# Mutating a helical minibinder against coatomer subunit zeta

Target, coatomer subunit zeta: MPTNLSLFSVTAVLILASDGSRVLAKYYNPPHSTTKSPYPTAKEQKVFEKGLHAKTVKTGGDVVLYDNHVVVYKAESDVIMYVVGGLDENELMLFNVALAMRDTLLLMLRNAVDKRTIAEHYDMVSLALEEMVDDGVILETDPQLILQRVTKLPQNDIPNIKDIDLSEKGLLNAWEFGKKHLAEKLRQGL

Starting binder, 90 residues: SNKMQEYLDFVRWALKLLHEIYKKAMRVKAEGNMRIYRKLEKTMIEIYNALMRMKRMIKQGASPRALMEVLEELDRGFKRAIALLEEAAQ

This is the structural model for those sequences.
Amino acid sequence: MPTNLSLFSVTAVLILASDGSRVLAKYYNPPHSTTKSPYPTAKEQKVFEKGLHAKTVKTGGDVVLYDNHVVVYKAESDVIMYVVGGLDENELMLFNVALAMRDTLLLMLRNAVDKRTIAEHYDMVSLALEEMVDDGVILETDPQLILQRVTKLPQNDIPNIKDIDLSEKGLLNAWEFGKKHLAEKLRQGL
Amino acid sequence: SNKMQEYLDFVRWALKLLHEIYKKAMRVKAEGNMRIYRKLEKTMIEIYNALMRMKRMIKQGASPRALMEVLEELDRGFKRAIALLEEAAQ
């Protein structure tokens, strides 16, 4: 296991076109109320994206240190996919997320990973990326599992985290419900 | 299989719940309560490692009994973390 445990590992996931225009962006806020979000406005995001694109287009590389972040990127056709993390994040971990992103999109879009096709399937692409990274937390990196979740109807009876009372009592109630739900499924398999 | 996906869905859900606990723990740290924060940090690491182990076990076809043992470990971890958050709120 890595020495730096951070549940908030990803600052942003981006897809930029070869010309630097935004195709998709997901910026995640740090979970701490006193910590400033690095790119809180669209203006600041666009400045970051412009500089990042300039340092990464046509370079043949796959990692860069930029604006106090580690950025891993993969070019595919006419787009560049980026995973942005803090300076203290493991580059190999972020690289695996970038590969999962690329591979998931290749499966989903039948190898047509380009600006036009991503835009045509924007809702599915966005859902896939959220299955992979949610609120800065890496949830899944297996492309087959990500695709399966995007293409299936929801089957989860456990309350959505967004609907949970976030008090300590609410957290405990949610945990007890999820634990009992899984325990019942496991007993059916004995 | 459907069972594998249901088990993986649980792990995904539990990671999101752990993330909410993490956000509260960062507030405990920011408020300067380092005694409780260090206990929270250790507990959250234990929960995370158990969730990653459960994920690997599910993908490898581990028995429901083996998964139940990890679930019991997770139960102790989540309850401990929440109790620490309650203590910090007093």

The site has a largely hydrophobic side, built from target Ile158, Ile161 and a helix carrying Trp175, Leu182 and Leu186. Binder helices 1 and 3 share this surface. Helix 1 also crosses the target's acidic Glu131, Asp134 and Asp135 and reaches the loops bearing Leu7, Pro31 and His32. Helix 2 lies by the target's N-terminus, Glu140 and Asp142.

All structures and binding outcomes here are computational predictions, and none has been measured. Each design is compared with the parent sequence, meaning the best one so far.

## Design 1: W13M + N49V

In helix 1, binder Trp13 nestles among target Ile158, Ile161, Ala174, Trp175 and Gly178 and hydrogen-bonds to the Pro159 backbone. Binder Asn49, in helix 2, touches target Met1.

The pair is predicted to be tolerated, and the parent sequence stays. Binder Met13 keeps only target Ile158 and Gly178, and Val49 has no lasting partner. Added contacts, such as binder Leu17 with target Ala174, may offset the missing ring.

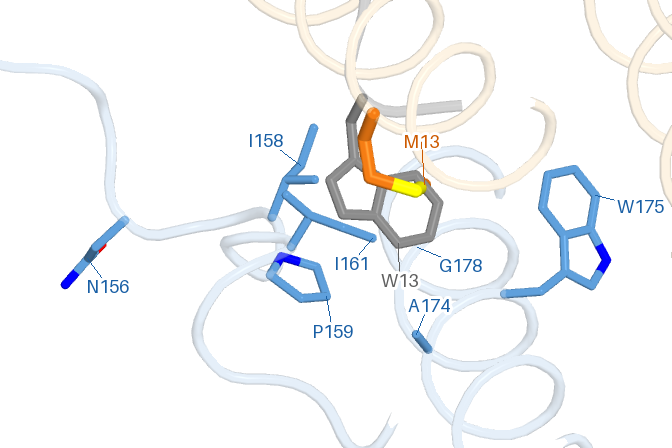
W13M, with the old side chain gray, the new one orange and target residues, including Ile158, Pro159 and Trp175, blue. The close-ups each come from a single predicted structure, whose polar contacts are dashed; some don't hold up in repeat predictions, and the text doesn't count them.

## Design 2: A14L + K55L

Binder Ala14 in helix 1 grazes target Trp175, while binder Lys55 in helix 2 forms a salt bridge with target Glu140.

These mutations are predicted to weaken binding and are dropped. Binder Leu14 meets target Trp175, but binder Phe10 and Trp13 lose that ring, and the salt bridge disappears. Either crowding or the lost charge pair could be responsible.

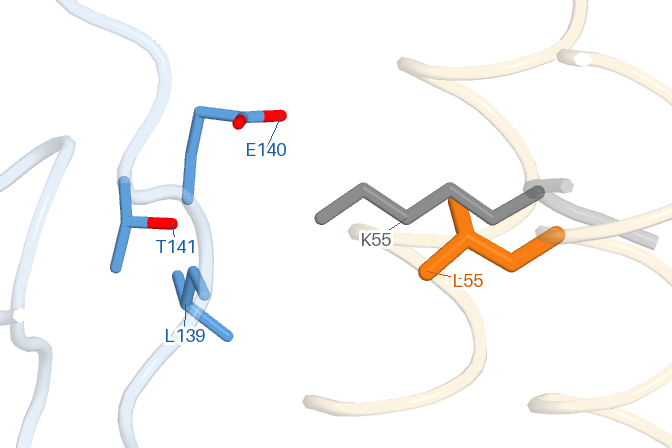
K55L beside target Leu139, Glu140 and Thr141.

## Design 3: K24L + D75M

Binder Lys24 in helix 1 hydrogen-bonds to the target's Leu166 backbone and pairs with its Glu168. In helix 3, binder Asp75 hydrogen-bonds to target Trp175 and pairs with Lys179.

The combination is predicted to be severely damaging and is discarded. The binder cannot be placed reliably, so its new contacts are unknown. Neither hydrophobic replacement can make those polar links, which may help position the two helices.

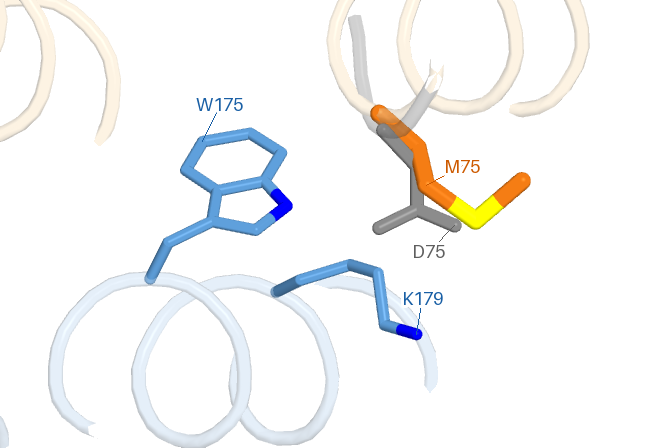
D75M with target Trp175 and Lys179.

## Design 4: F10H + K59Y

Binder Phe10 in helix 1 rests against target Trp175, Gly178 and Leu182. Binder Lys59 in helix 2 pairs with target Asp142.

Predicted binding is about the same, so the parent sequence stands. Binder His10 contacts target Ile158 and Leu182, and binder Tyr59 finds target Leu145. The new ring contacts plausibly make up for what is lost.

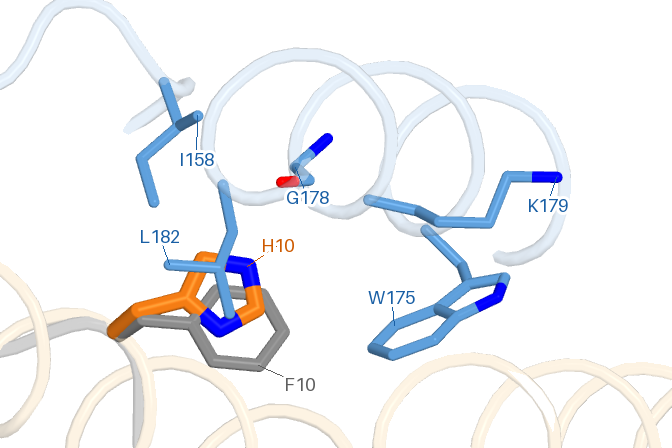
F10H among target Ile158, Trp175, Gly178 and Leu182.

## Design 5: Q5L + Y7R + H19K + M26Y

All four positions lie in binder helix 1. Gln5 skims target Leu145, Gln148 and Arg149; Tyr7 covers target Leu182 and Leu186; His19 hydrogen-bonds to target Asp135; and Met26 touches target His32.

This set is predicted to strengthen binding and becomes the parent sequence. Binder Lys19 reaches target Phe8 and forms a salt bridge with Asp134, while binder Lys16 loses its own. Binder Tyr26 spans target Pro31 and His32, whereas binder Leu5 and Arg7 touch less than their predecessors. A positive charge by the aspartates and a ring against proline are plausible contributors, though neither is isolated.

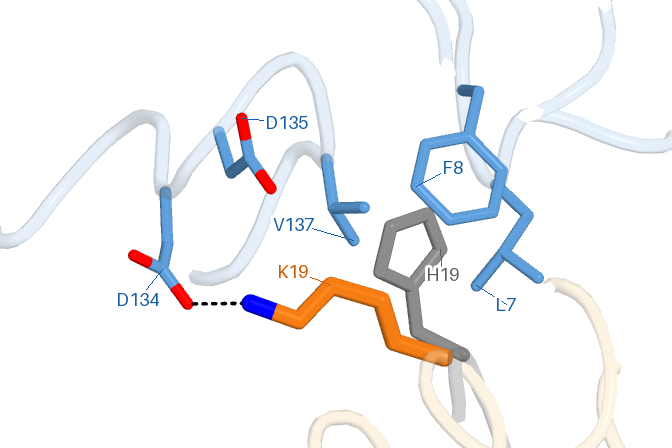
H19K near target Phe8, Asp134, Asp135 and Val137.

## Design 6: I45F + M54I

In binder helix 2, Ile45 now has no consistent partner, and Met54 touches target Leu182.

The mutations are predicted to be neutral and are not kept. Binder Phe45 gains target Leu5 while binder Ile54 loses contact, suggesting an even trade of hydrophobic packing.

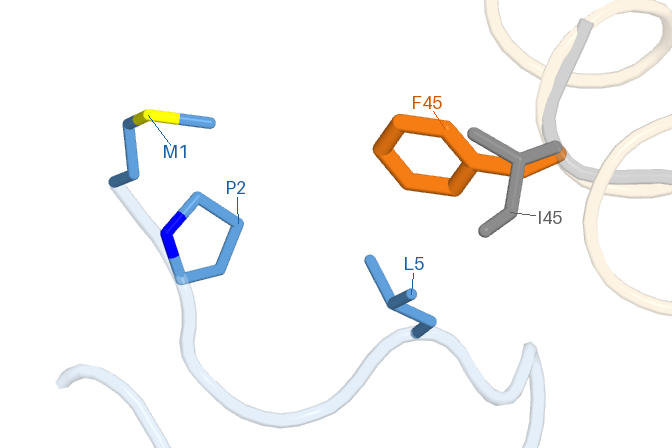
I45F by target Met1, Pro2 and Leu5.

## Design 7: R12L + I21F + F78W + K79G

In binder helix 1, Arg12 pairs with target Glu131 close to the like-charged Arg149, and Ile21 brushes target Leu171. In binder helix 3, Phe78 meets target Trp175, and Lys79 contacts target Leu172 and Glu176.

Together they are predicted to be tolerated, without displacing the parent sequence. Binder Leu12 retains target Leu139 and Arg149, binder Phe21 settles against target Leu171, and binder Trp78 keeps target Trp175. Positions 12 and 79 lose their salt bridges but also their like-charge neighbours, effects that may cancel.

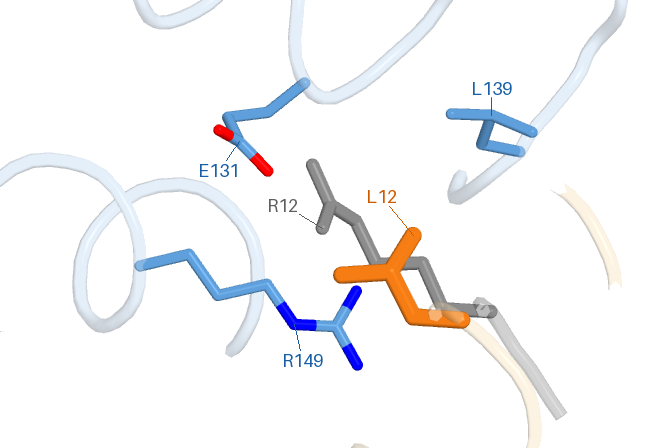
R12L with target Glu131, Leu139 and Arg149.

## Design 8: K16E + L67Y

Binder Lys16 in helix 1 lies across target Leu139 and Ile161. Binder Leu67 in helix 3 contacts target Leu186.

The design is predicted to weaken binding and is set aside. Binder Glu16 loses target Leu139 and puts a negative charge near Asp134, a likely source of repulsion. Binder Tyr67 keeps target Leu186, but nearby binder Pro64 loses contacts, so the larger ring may also carry a cost.

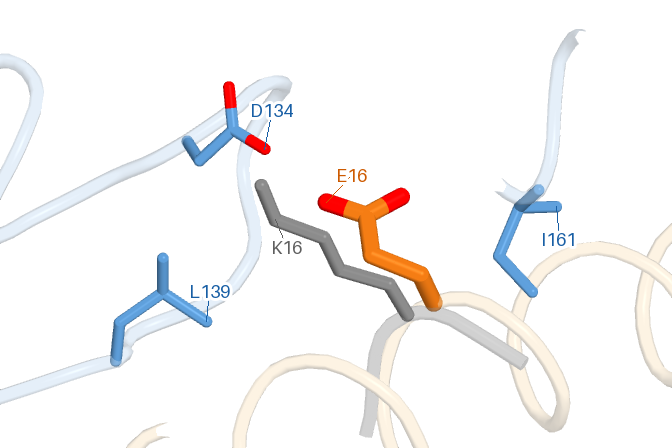
K16E beside target Asp134, Leu139 and Ile161.

## Design 9: W13I + K16F + L67Y + F78W

Binder Trp13 sits between target Ile158 and Trp175, and binder Lys16 covers target Leu139 and Ile161. Binder Leu67 and Phe78 touch target Leu186 and Trp175, respectively.

A large loss of binding is predicted, and the parent sequence remains. Binder Ile13 reaches only target Ile161, binder Phe16 meets target Ile161, Ile164 and Leu166, and the helix 3 replacements keep their partners. Methionine at 13 is tolerated in design 1, so losing tryptophan is an incomplete explanation. The shorter, branched isoleucine may fit less well, especially with binder Lys16 also replaced.

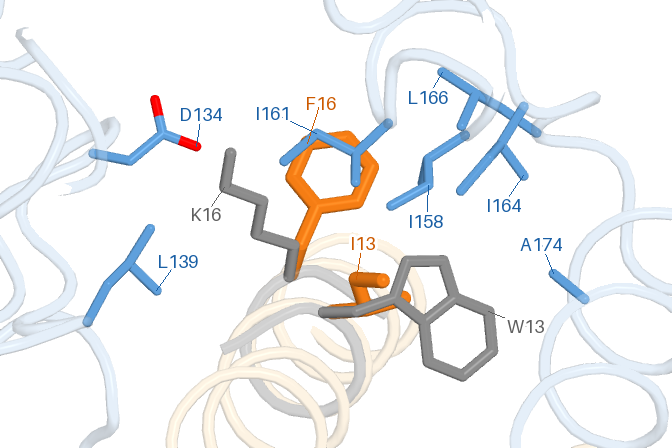
W13I and K16F amid target Asp134, Ile158, Ile161 and Ile164.

## Design 10: A30Q + L67V

Binder Ala30 in helix 1 makes no regular contact, while binder Leu67 leans on target Leu186.

Both together are predicted to be tolerated, and neither is carried forward. Binder Gln30 remains free and Val67 still reaches target Leu186, so a smaller hydrophobic side chain appears sufficient there.

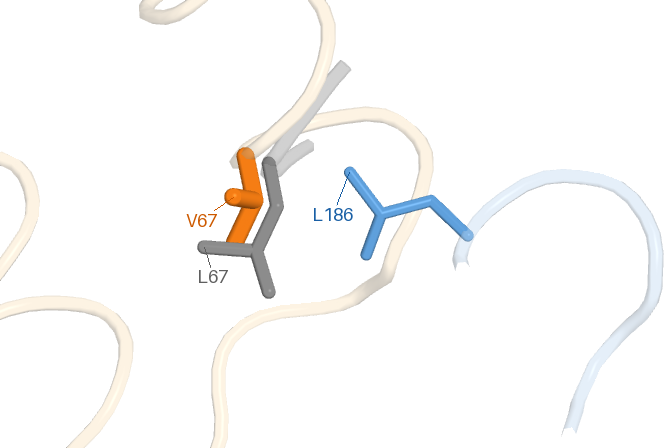
L67V next to target Leu186.

## Design 11: K16R + L17M + N49F + M68E

In binder helix 1, Lys16 touches target Leu139 and Ile161, and Leu17 touches target Ile161 and Trp175. Binder Asn49 is now unengaged, and Met68 in helix 3 covers target Ala183 and Leu186.

The set is predicted to be damaging and is dropped. Yet binder Arg16 pairs with target Asp134, binder Met17 adds target Leu171 and Ala174, and binder Phe49 finds target Met1. Binder Glu68 makes only glancing contact, and Pro64 loses target Gly189 and Leu190. Placing a charge on this hydrophobic patch may outweigh the added contacts.

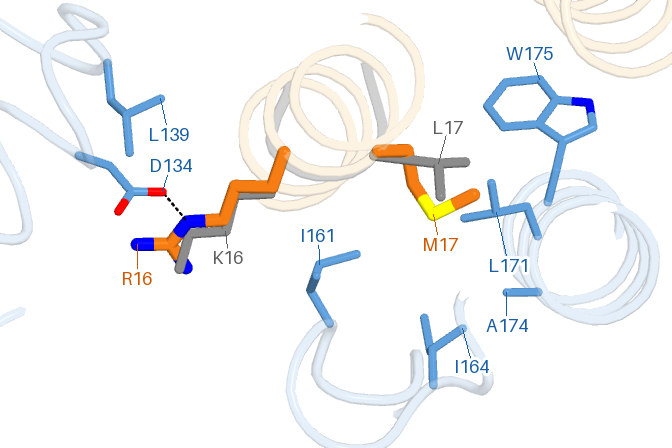
L17M and K16R with target Asp134, Ile161, Leu171 and Trp175.

## Design 12: E41M + L85K

Binder Glu41 in helix 2 lacks a stable partner. Binder Leu85 in helix 3 lies against target Glu168.

The pair is predicted to be advantageous and enters the parent sequence. Direct contacts do not explain this: binder Met41 is also unengaged, and Lys85 only skims target Glu168. Elsewhere, binder Leu8 and Tyr48 gain hydrogen bonds to target Arg149 and Ile138. A more positive binder might also suit the site's acidic patches.

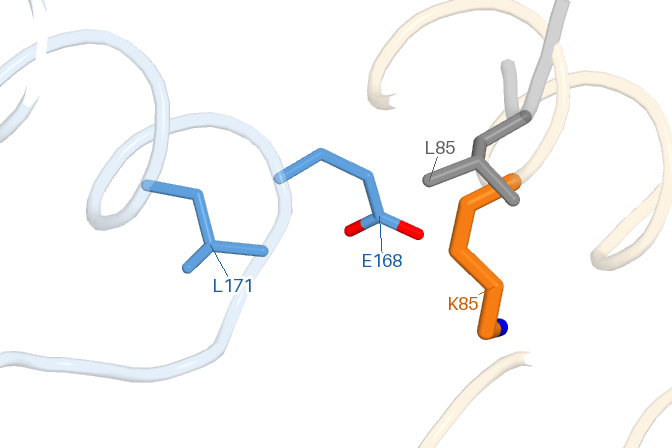
L85K near target Glu168 and Leu171.

## Design 13: Y48V + L74E

Binder Tyr48 in helix 2 touches target Leu7 and hydrogen-bonds to the Ile138 backbone. Binder Leu74 in helix 3 borders target Trp175.

Little change in binding is predicted, and the parent sequence is retained. Binder Val48 contacts target Asn4 and Phe8 instead, possibly compensating for the hydrogen bond. Binder Glu74 still touches target Trp175, perhaps through its nonpolar stem.

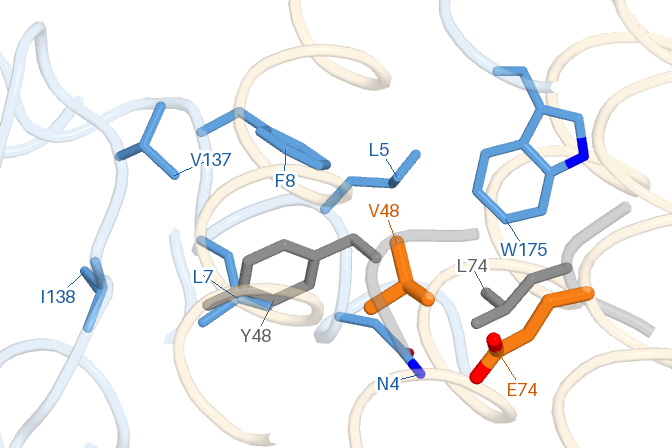
Y48V and L74E with target Leu7, Phe8, Ile138 and Trp175.

## Design 14: L5Q + L8E

Early in helix 1, binder Leu5, which reverts to glutamine, grazes target Leu145 and Gln148. Binder Leu8 touches target Leu145 and makes a backbone hydrogen bond with Arg149.

These mutations are predicted to strengthen binding, and both are carried forward. Binder Gln5 remains peripheral, and Glu8 keeps target Leu145. Farther along, binder Tyr22 gains hydrogen bonds to target Ser6, Phe8 and His32. The local contacts offer no clear reason, though the helix may sit slightly differently.

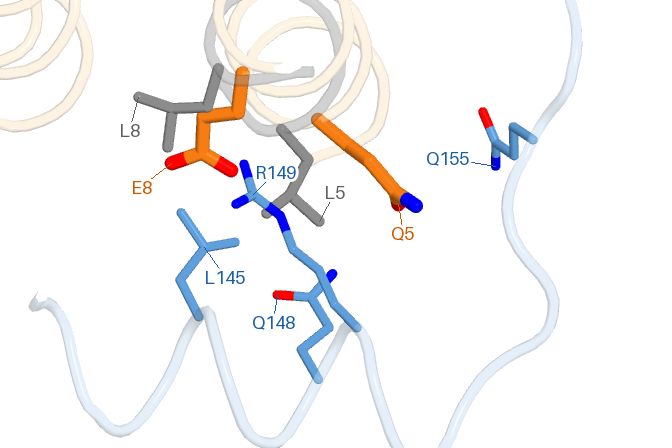
L8E and L5Q by target Leu145, Gln148, Arg149 and Gln155.

## Design 15: A25G + M41F

Binder Ala25 in helix 1 lightly touches target His32. In the current parent sequence, binder Met41 contacts target Leu5 and His32.

The pair is predicted to weaken binding sharply and is rejected. Neither new residue holds a target contact, and binder Tyr22 loses its hydrogen bonds. Glycine may loosen the helix, or the rigid phenylalanine may not fit where methionine does.

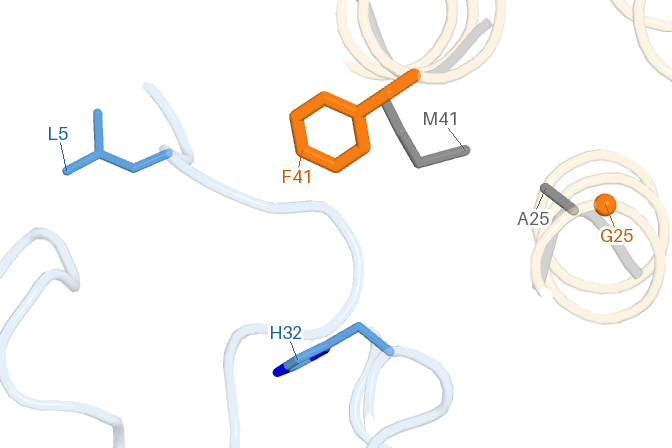
M41F and A25G beside target Leu5 and His32.

## Design 16: L15Q + E86F

Binder Leu15 in helix 1 rests on target Leu139. Binder Glu86 in helix 3 sits against the like-charged target Glu168.

This design is predicted to be highly damaging and is not kept. Binder Gln15 hydrogen-bonds to the target's Leu139 backbone, and binder Phe86 spreads over target Ser167, Glu168 and Leu171. However, binder Lys16 loses the salt bridge it has regained with target Asp134, and binder Ile21 and Tyr22 also lose contacts. Burying a polar amide might be costly, but the contacts do not explain so large a drop.

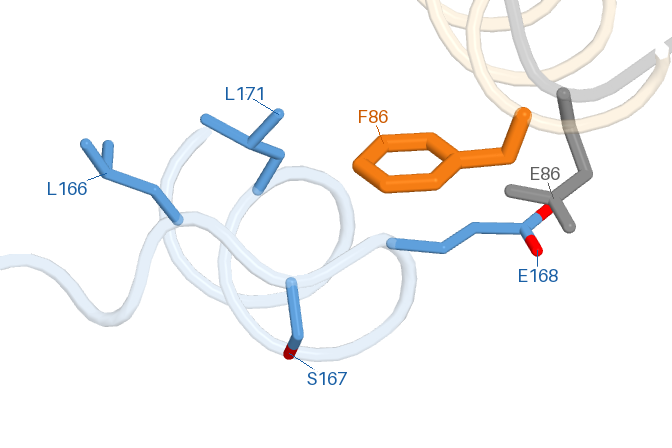
E86F with target Leu166, Ser167, Glu168 and Leu171.

## Design 17: R7Y + Y22E + Y48N + K55Q

Binder Tyr22 in helix 1 engages target Ser6, Leu7, Phe8, Pro31 and His32. Binder Arg7 touches target Leu186, binder Tyr48 bonds to the target's Ile138 backbone, and binder Lys55 pairs with target Glu140.

The mutations are predicted to weaken binding greatly, leaving the parent sequence in place. Binder Glu22 holds only target Ser6 and Leu7. Binder Asn48 loses the backbone bond, and Gln55 trades its salt bridge for a hydrogen bond to target Leu139. Binder Tyr7 gains contacts and valine at 48 is tolerated in design 13, so the lost ring at 22 is a likely, though unisolated, cause.

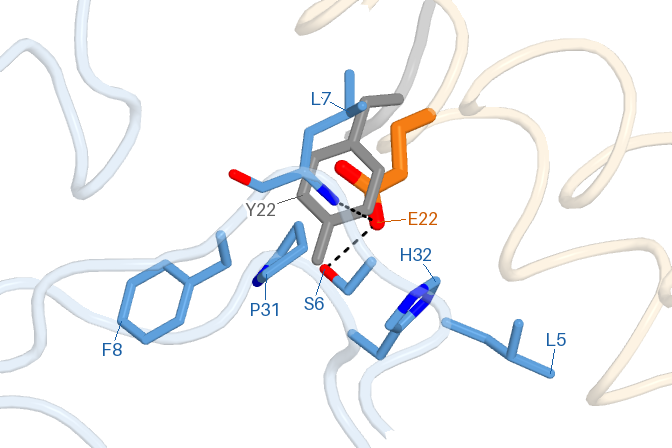
Y22E among target Ser6, Leu7, Phe8, Pro31 and His32.

## The final sequence and what the target wants

Design 14 is the best overall, with a confidently modelled interface and far stronger predicted binding than the start. It carries Y7R + L8E + H19K + M26Y + E41M + L85K.

Final binder: SNKMQEREDFVRWALKLLKEIYKKAYRVKAEGNMRIYRKLMKTMIEIYNALMRMKRMIKQGASPRALMEVLEELDRGFKRAIALKEEAAQ

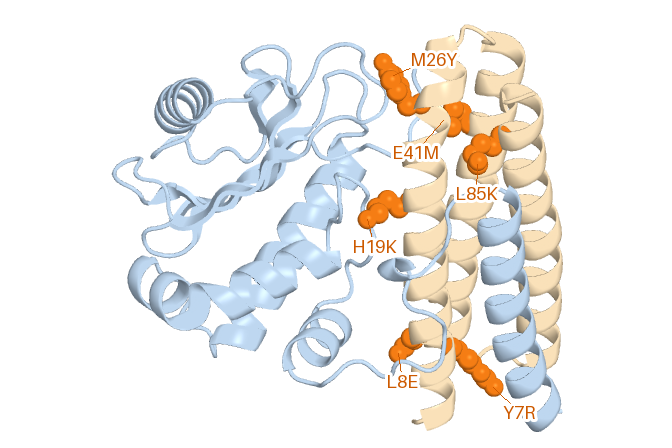
The final complex, with the target pale blue, the binder pale orange and side chains that differ from the start as orange spheres.

The predictions favor a hydrophobic face against target Ile161, Trp175, Leu182 and Leu186, supplied by binder Phe10, Trp13, Leu17, Leu67, Met68, Leu71 and Phe78. They also favor binder Tyr22, Tyr26 and a flexible Met41 around target His32, and binder Leu15 against target Leu139.

Around this packing, the favored design matches charges: binder Lys16, Lys19 and Lys23 face target Asp134 and Asp135, binder Lys55 faces target Glu140, and binder Asp75 faces target Lys179. Binder Lys24 adds a hydrogen bond to the target's Leu166 backbone.

Because the mutations come in groups, individual cautions are inferences. On the binder, the predictions disfavor acids at 16, 22 and 68, isoleucine at 13, extra bulk at 14 or 67, a polar residue at 15, glycine at 25 with phenylalanine at 41, and hydrophobic replacement of both 24 and 75. Additional contacts alone do not ensure stronger predicted binding, particularly when they disturb existing ones.